# Designing a minibinder against the Caulobacter plasmid stabilization protein

Target, plasmid stabilization protein from Caulobacter (possibly a single domain of it): MRRIRFSRRAKLDLIGIGDWIAKDRPCAARRFVEALVERTAGLSDNPELGPARPIYGAGIRGLSFPPYIILYRFSDLDVFIERVIHGARLPKNIR

Starting minibinder, 89 residues: SREGERRSLLPGFLTPLSDEEKEELERRYRRSRAGERFAALLAELTAELEENMREQGYPKLTEKSRRAFARGAALLAVELLREEEEAEQ

This is the structural model for those sequences.
């Protein structure tokens, strides 16, 4: 069972998304972010759940959580959540 | 019932803070031995949050949004500062 780790960029993504939703719907924002994080927990046992997305980087997979995509990679011990990005606004490179 | 006490496995940087709690957190860390590093991290993270939101299509940041970013940035700055201190051990 792999540990779920969030990159610095992914943590910033989650903070921003939560605040963006909370402008209009504060209670819904918390529920949405919690559900998103819980979605990532499923990768602990099933790291190949998201399809490969090599256009966003070697080894990158994308797990859908509409309207967002969770970009991640994994090793034998860890799942690394690299970004959480709005599907229509995915960046061209992932560092 | 007590469902509200059930701790989600939510990462600590997503813990909600009131404005007063955030101000107290900032005051504590700015006065510590690591105060200059904390202040630098907070400024850096706030700027990164603004850039991230622009990349994700936020049309315009308001003062309300900037205050909210400062709350999230403060918690993340504390987390990063602790990681730096542990790595120095």
């Amino acid at each position: 069972m792999r540990r779920i780790r969030f990159s610095r960029r992914a943590k910033l993504d989650l903070i921003g998304i939560g605040d963006w939703i909370a402008k209009d719907r504060p209670c819904a924002a918390r529920r949405f972010v919690e559900a998103l994080v819980e979605r990532t927990a499923g990768l602990s046992d099933n790291p190949e759940l998201g399809p490969a997305r090599p256009i966003y980087g070697a080894g990158i997979r994308g797990l859908s959580f509409p309207p967002y995509i969770i970009l991640y990679r994994f090793s034998d011990l860890d799942v690394f959540i690299e970004r959480v990005i709005h599907g229509a606004r995915l960046p061209k490179n992932i560092r | 019932s007590r469902e509200g006490e059930r701790r989600s496995l939510l990462p600590g940087f997503l813990t909600p803070l009131s404005d007063e709690e955030k101000e107290e957190l900032e005051r504590r860390y700015r006065r510590s031995r690591a105060g200059e590093r904390f202040a630098a991290l907070l400024a850096e993270l706030t700027a990164e949050l603004e850039e991230n939101m622009r990349e994700q299509g936020y049309p315009k940041l308001t003062e309300k949004s900037r205050r909210a970013f400062a709350r999230g940035a403060a918690l993340l700055a504390v987390e990063l500062l602790r990681e730096e201190e542990e790595a120095e051990q």

Everything said here about structure and binding comes from computed models; none of it has been measured at the bench.

## Helix 3 beside D19

The first variant is made from the starting design, which serves as the parent. It combines E to I at position 26 with F to L at position 69. E26, on the binder's helix 1, has no steady contact with the target. F69, on helix 3, packs against the target's D19. Together the mutations are predicted to be advantageous, and both are carried forward into a new parent. I26 still touches nothing on the target, while L69 reaches I15 as well as D19. Nearby, the binder's L45 gains packing on L12, and P11 loses its packing on V37. The added contact with I15 is a plausible source of the gain, since both side chains are greasy, but the two mutations are not separated.

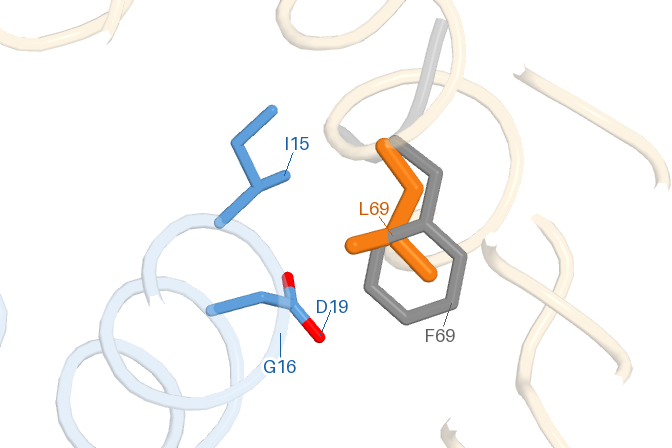
Close-up of F to L at position 69, with the old side chain in gray, the new one in orange and the target's I15, G16 and D19 in blue. Here and below, any dashes link polar atoms that lie close in one sampled model; the text goes by what most predictions agree on, which may be fewer bonds.

## Helix 2 along R9 and G16, and the W20 corner

The next variant carries M to I at position 53 and E to L at position 55, both on the binder's helix 2. In the parent, M53 packs on the target's G16 and E55 forms a salt bridge with R9. The pair is predicted to be strongly damaging, so the parent stays as it was. I53 has no steady contact, and L55 only grazes R89. Leucine has no charge to offer R9, which probably contributes, though the share of each mutation is unknown.

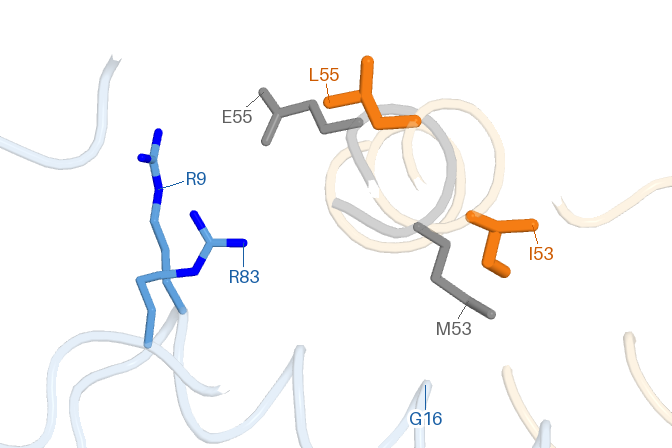
Close-up of M to I at position 53 and E to L at position 55, with the target's R9, G16 and R83.

P to I at position 59 is a single mutation in the loop between the binder's helices 2 and 3, where P59 packs on the target's W20. This too is predicted to be strongly damaging, and P59 is kept. I59 loses W20, and the whole pose shifts: L49 no longer packs on I15, N52 drops its hydrogen bond to R9, and M53 leaves G16. Isoleucine is also hydrophobic, so greasiness alone does not explain the loss.

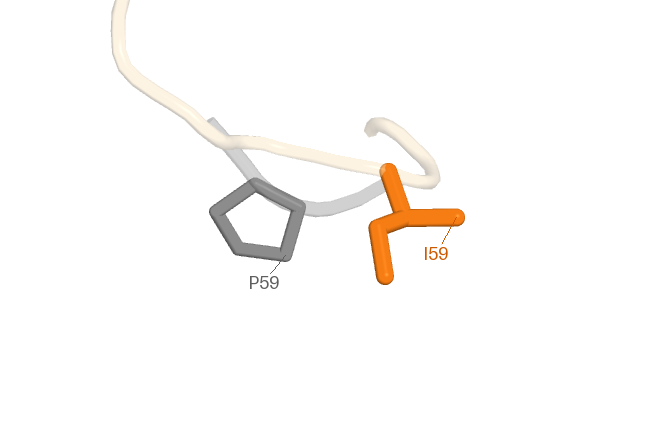
Close-up of P to I at position 59, with the old binder laid onto the new pose and no target residue close enough to be drawn.

## Around D19 and D13

A to K at position 68 places a long, positively charged side chain on the binder's helix 3, where A68 makes only slight contact with the target's D19. The mutation is predicted to be tolerated, with no clear change either way, and the parent keeps alanine. K68 brushes D19 and A22 lightly. Its charge is opposite to that of D19, yet no salt bridge appears in the model, which fits the neutral result.

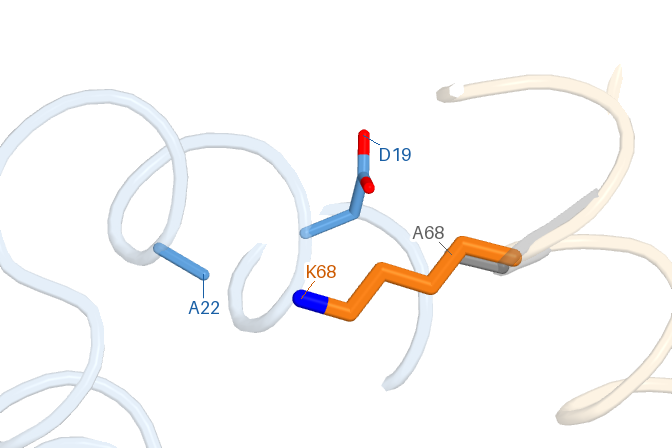
Close-up of A to K at position 68, with the target's D19 and A22.

Another variant joins N to F at position 52 with A to L at position 68. N52, on helix 2, hydrogen-bonds to the target's R9 in the parent; A68 again has its slight contact with D19. The combination is predicted to be strongly damaging and is set aside. F52 does gain packing, on D13, G16 and I17, and L68 packs on D19. The backbone of E55 also picks up a hydrogen bond to R89. Against this, the bond from N52 to R9 is gone, and so is the one from Q56 to D13. Phenylalanine's side chain cannot hydrogen-bond as asparagine's does, so lost polar contacts may outweigh the new packing, though the two mutations remain entangled.

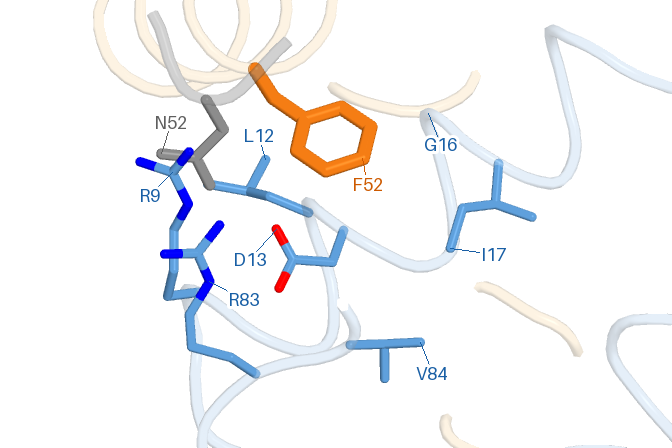
Close-up of N to F at position 52, with the target's R9, L12, D13, G16, I17, R83 and V84.

## The N-terminal loop

P to V at position 11 exchanges one small hydrophobic residue for another in the binder's N-terminal loop. In this parent, P11 has only a light contact with the target's K11. The variant is predicted to be tolerated, and proline stays in the parent. V11 packs on L14, the neighboring L10 packs on F6 and K11, and the backbone of F13 gains a hydrogen bond to R30. Why these extra contacts bring no predicted benefit is not evident from the model.

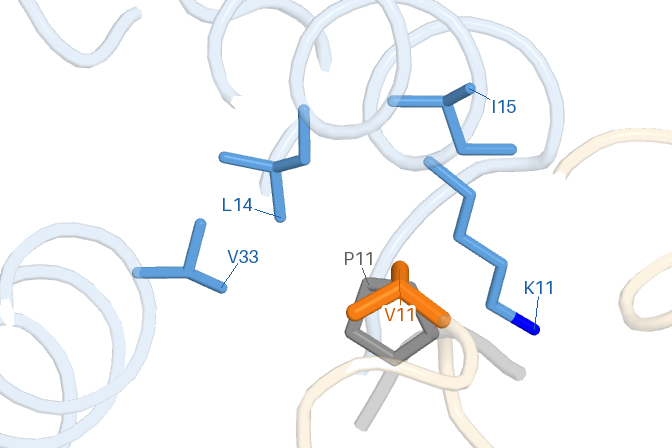
Close-up of P to V at position 11, with the target's K11, L14, I15 and V33.

## From R8 to W20

Two polar residues become alanine in the next variant: E to A at position 48 and S to A at position 65. E48, on helix 2, forms a salt bridge with the target's R8 and packs on L12. S65, on helix 3, hydrogen-bonds to D19 and K23. Replacing both is predicted to be strongly damaging, and the parent is unchanged. A48 retains only a trace of contact with L12, and A65 has no steady contact at all. Alanine can supply neither the charge nor the hydrogen bonds, a likely reason for the loss, but the model does not say which position matters more.

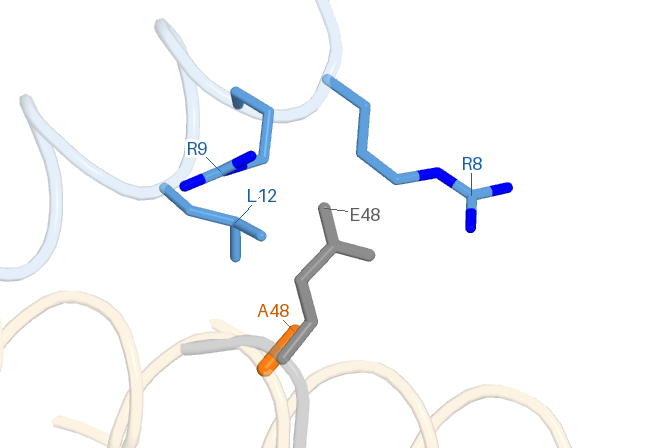
Close-up of E to A at position 48, with the target's R8, R9 and L12.

Position 59 returns with P to A, this time alongside G to I at position 72. P59 packs on the target's W20, while G72, on helix 3, makes marginal contact with I15. The variant is predicted to be strongly damaging, so neither mutation is kept. The model no longer places the binder with confidence, and no new contacts can be read. Alanine offers less surface to W20 and isoleucine adds bulk near I15; either could contribute.

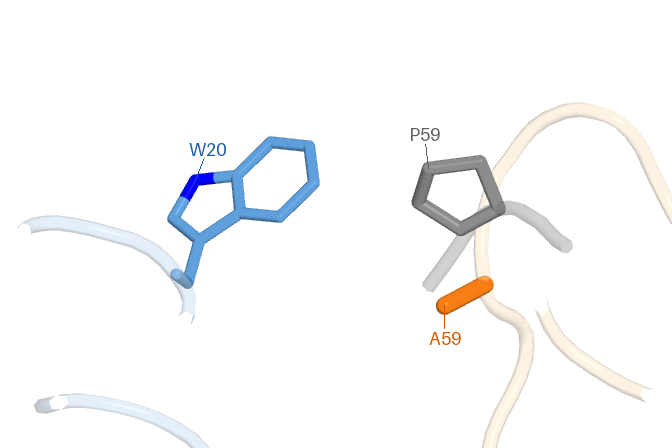
Close-up of P to A at position 59, with the variant laid onto the earlier design's pose and the target's W20.

## Helix 3 against I15

A to F at position 73 puts a large aromatic ring on the binder's helix 3, where A73 just meets the target's I15. On its own, this mutation is predicted to be strongly damaging, and alanine remains. Again the binder has no reliable placement, so there are no contacts to compare. The likeliest reason is size: phenylalanine is far bulkier than alanine at a place where the helix already lies close to the target.

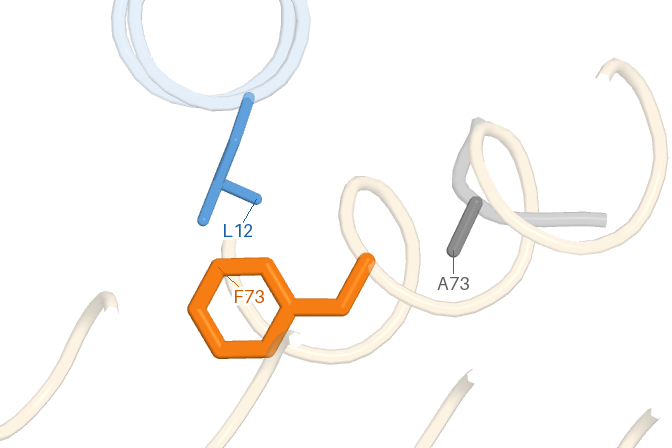
Close-up of A to F at position 73, with the target's L12.

R to N at position 2 is paired with L to R at position 69. R2, near the binder's N-terminus, has no steady contact with the target, and L69 packs on I15 and D19. The pair is predicted to be strongly damaging, and the parent keeps R2 and L69. N2 is as detached as R2 was. R69 does form a salt bridge with D19 and packs on it, but the packing on I15 disappears. A charged side chain is a poor match for greasy I15, so the new salt bridge may not repay that loss.

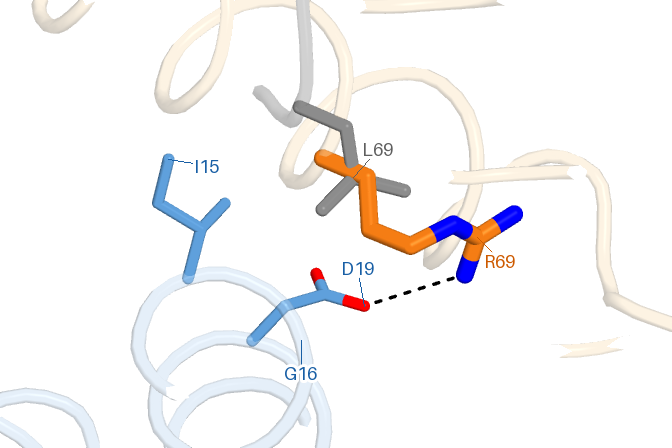
Close-up of L to R at position 69, with the target's I15, G16 and D19.

## Helix 2 from G16 to R89

Positions 53 and 55 change together once more, now as M to L and E to Y. The parent's M53 packs on the target's G16, and E55 holds its salt bridge with R9. This variant is predicted to be strongly damaging and goes no further. No trustworthy pose emerges. Tyrosine, like leucine earlier, lacks the negative charge that pairs with R9, which is a reasonable partial explanation; the effect of leucine at 53 cannot be separated from it.

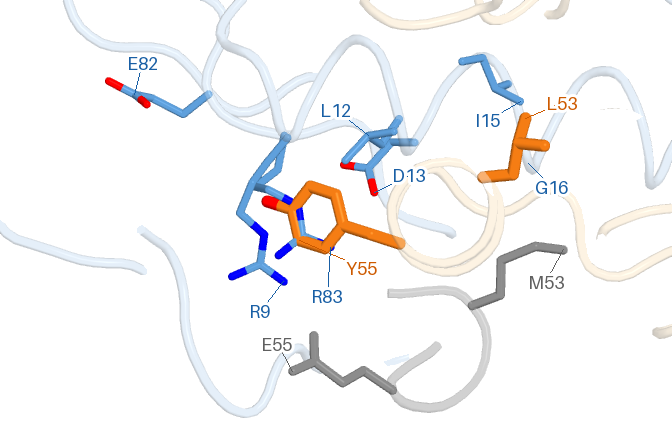
Close-up of M to L at position 53 and E to Y at position 55, with the variant laid onto the earlier design's pose and the target's R9, L12, D13, I15, G16, E82 and R83.

Q to I at position 56 comes with L to I at position 69. Q56 is busy in the parent: it hydrogen-bonds to the target's D13, packs on I85, and makes a backbone hydrogen bond to R89. L69 packs on I15 and D19. Together the changes are predicted to be strongly damaging, and both old residues stay. The pose shifts, leaving I56 with a faint contact to R89 and I69 with nothing steady. Isoleucine cannot replace glutamine's side-chain hydrogen bond, but the loss at position 69 may matter as much.

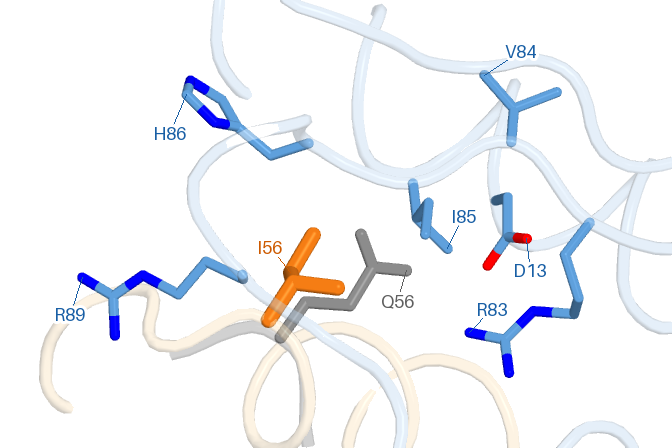
Close-up of Q to I at position 56, with the target's D13, R83, V84, I85, H86 and R89.

## The N-terminal loop and the R8 side

R to S at position 6 removes a positive charge from the binder's N-terminal loop, at a residue with no steady contact to the target. The variant is predicted to be tolerated, and the parent keeps arginine. S6 also makes no steady contact. The pose shifts somewhat, and P11 packs on V37. With no direct partner lost, a neutral result is unsurprising.

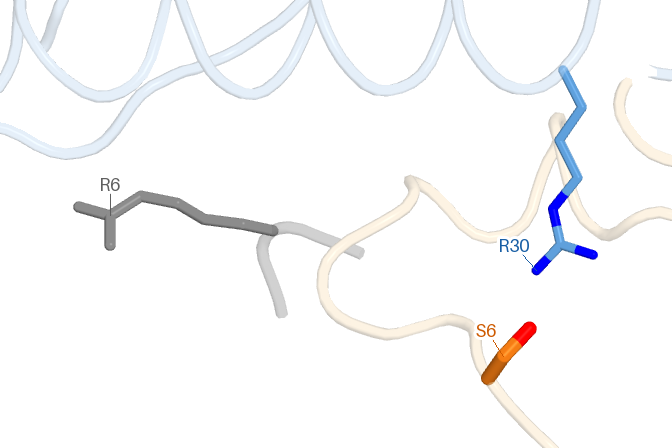
Close-up of R to S at position 6, with the old binder laid onto the new pose and the target's R30.

L to E at position 80 replaces a hydrophobic residue with a negatively charged one on the binder's helix 3. L80 has no steady contact with the target. The mutation is predicted to be advantageous, and E80 is carried forward into a new parent. E80 forms a salt bridge with R8, and P11 regains its packing on V37. Since this is a single mutation, the gain belongs to it, and the opposite charges of E80 and R8 offer a simple explanation.

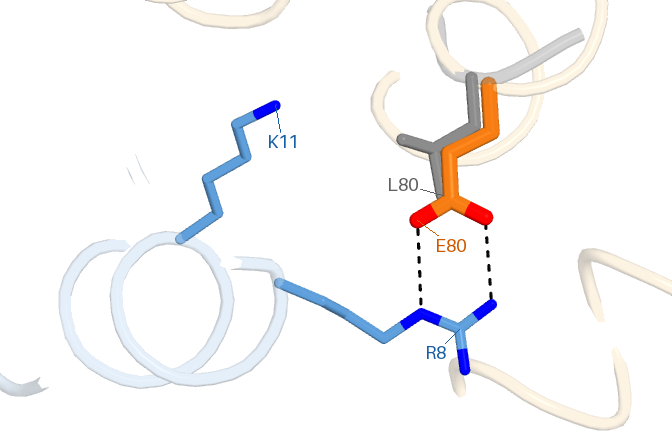
Close-up of L to E at position 80, with the target's R8 and K11.

L to V at position 14 trims a hydrophobic side chain in the N-terminal loop, where L14 packs on the target's V33. The variant is predicted to be damaging, though less severely than many of the others, and leucine stays. V14 still packs on V33, but P11 loses V37. Valine's smaller side chain probably fills this greasy patch less well.

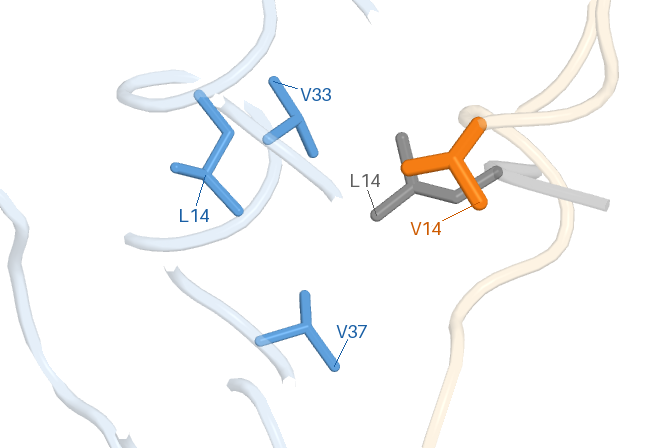
Close-up of L to V at position 14, with the target's L14, V33 and V37.

## Helices 2 and 3 around R8, K11 and I15

L to Q at position 76 is combined with E to M at position 80, both on helix 3. L76 packs on the target's K11, L12 and I15, and E80 forms its salt bridge with R8. The pair is predicted to be strongly damaging, and the parent is retained. The binder can no longer be placed with confidence. Glutamine is more polar than the surface L76 covers, and methionine cannot pair with R8; both may contribute.

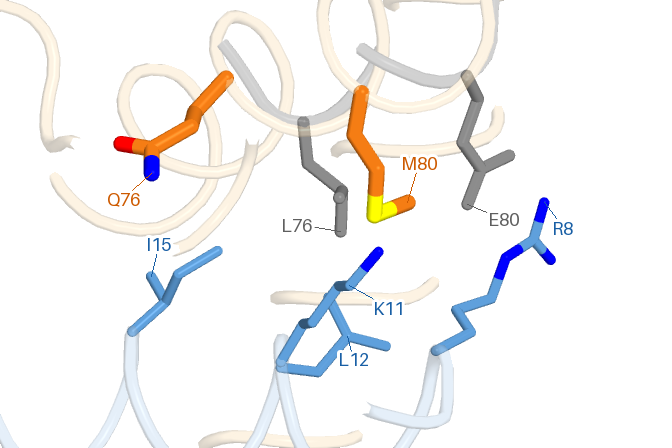
Close-up of L to Q at position 76 and E to M at position 80, with the variant laid onto the earlier design's pose and the target's R8, K11, L12 and I15.

E to I at position 44 appears with L to K at position 69. E44, on helix 2, forms a salt bridge with the target's R8, and L69 packs on I15 and D19. This variant is predicted to be strongly damaging, so the parent stands. Its pose is too uncertain to read contacts from. Isoleucine removes a charge that suits R8, and lysine brings one to greasy I15, but neither effect is isolated.

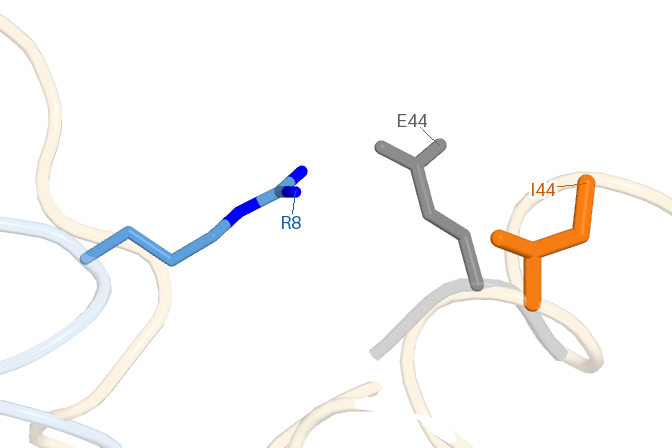
Close-up of E to I at position 44, with the variant laid onto the earlier design's pose and the target's R8.

## The complete interface

The best design overall carries I26, L69 and E80. Its predicted advantage over the starting design is large, and its modelled interface is confident.

Final minibinder: SREGERRSLLPGFLTPLSDEEKEELIRRYRRSRAGERFAALLAELTAELEENMREQGYPKLTEKSRRALARGAALLAVEELREEEEAEQ

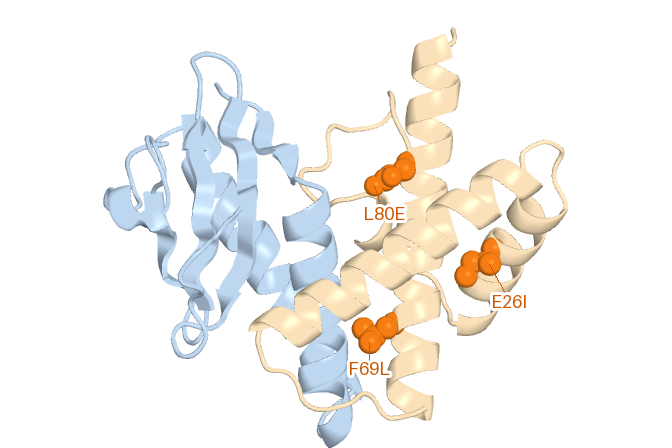
The whole final complex, with the target in pale blue, the binder in pale orange and the side chains that differ from the starting design as orange spheres.

## What this target wants from a binder

The predictions favor negative charge facing the target's basic residues. E44, E48 and E80 pair with R8, E55 with R9, and E79 with K11. The case is clearest at position 80, where glutamate alone brings a gain. Losing the glutamate at 44, 48 or 55 always coincides with another change, so those lessons are less certain, and E79 is never varied.

Between these charges, the target's L12, I15 and G16 favor hydrophobic packing from L49, M53, L69 and L76. At position 69, arginine, isoleucine and lysine all accompany large predicted losses, always with a second mutation. Leucine is the safer choice there, and a salt bridge to D19 is no evident substitute for contact with I15.

Polar side chains also have a place: N52 and Q56 near R9 and D13, and S65 near D19 and K23. Exchanging them for nonpolar residues is best avoided, although their individual contributions remain unresolved.

P59 is worth keeping against W20, since isoleucine alone is predicted to be strongly damaging. Position 73 should stay small, and position 14 favors leucine over valine beside V33. Positions 6, 11 and 68 look more forgiving, at least toward serine, valine and lysine respectively. Extra contacts alone are a poor guide: the variants with F52 and V11 both gain packing without any predicted benefit.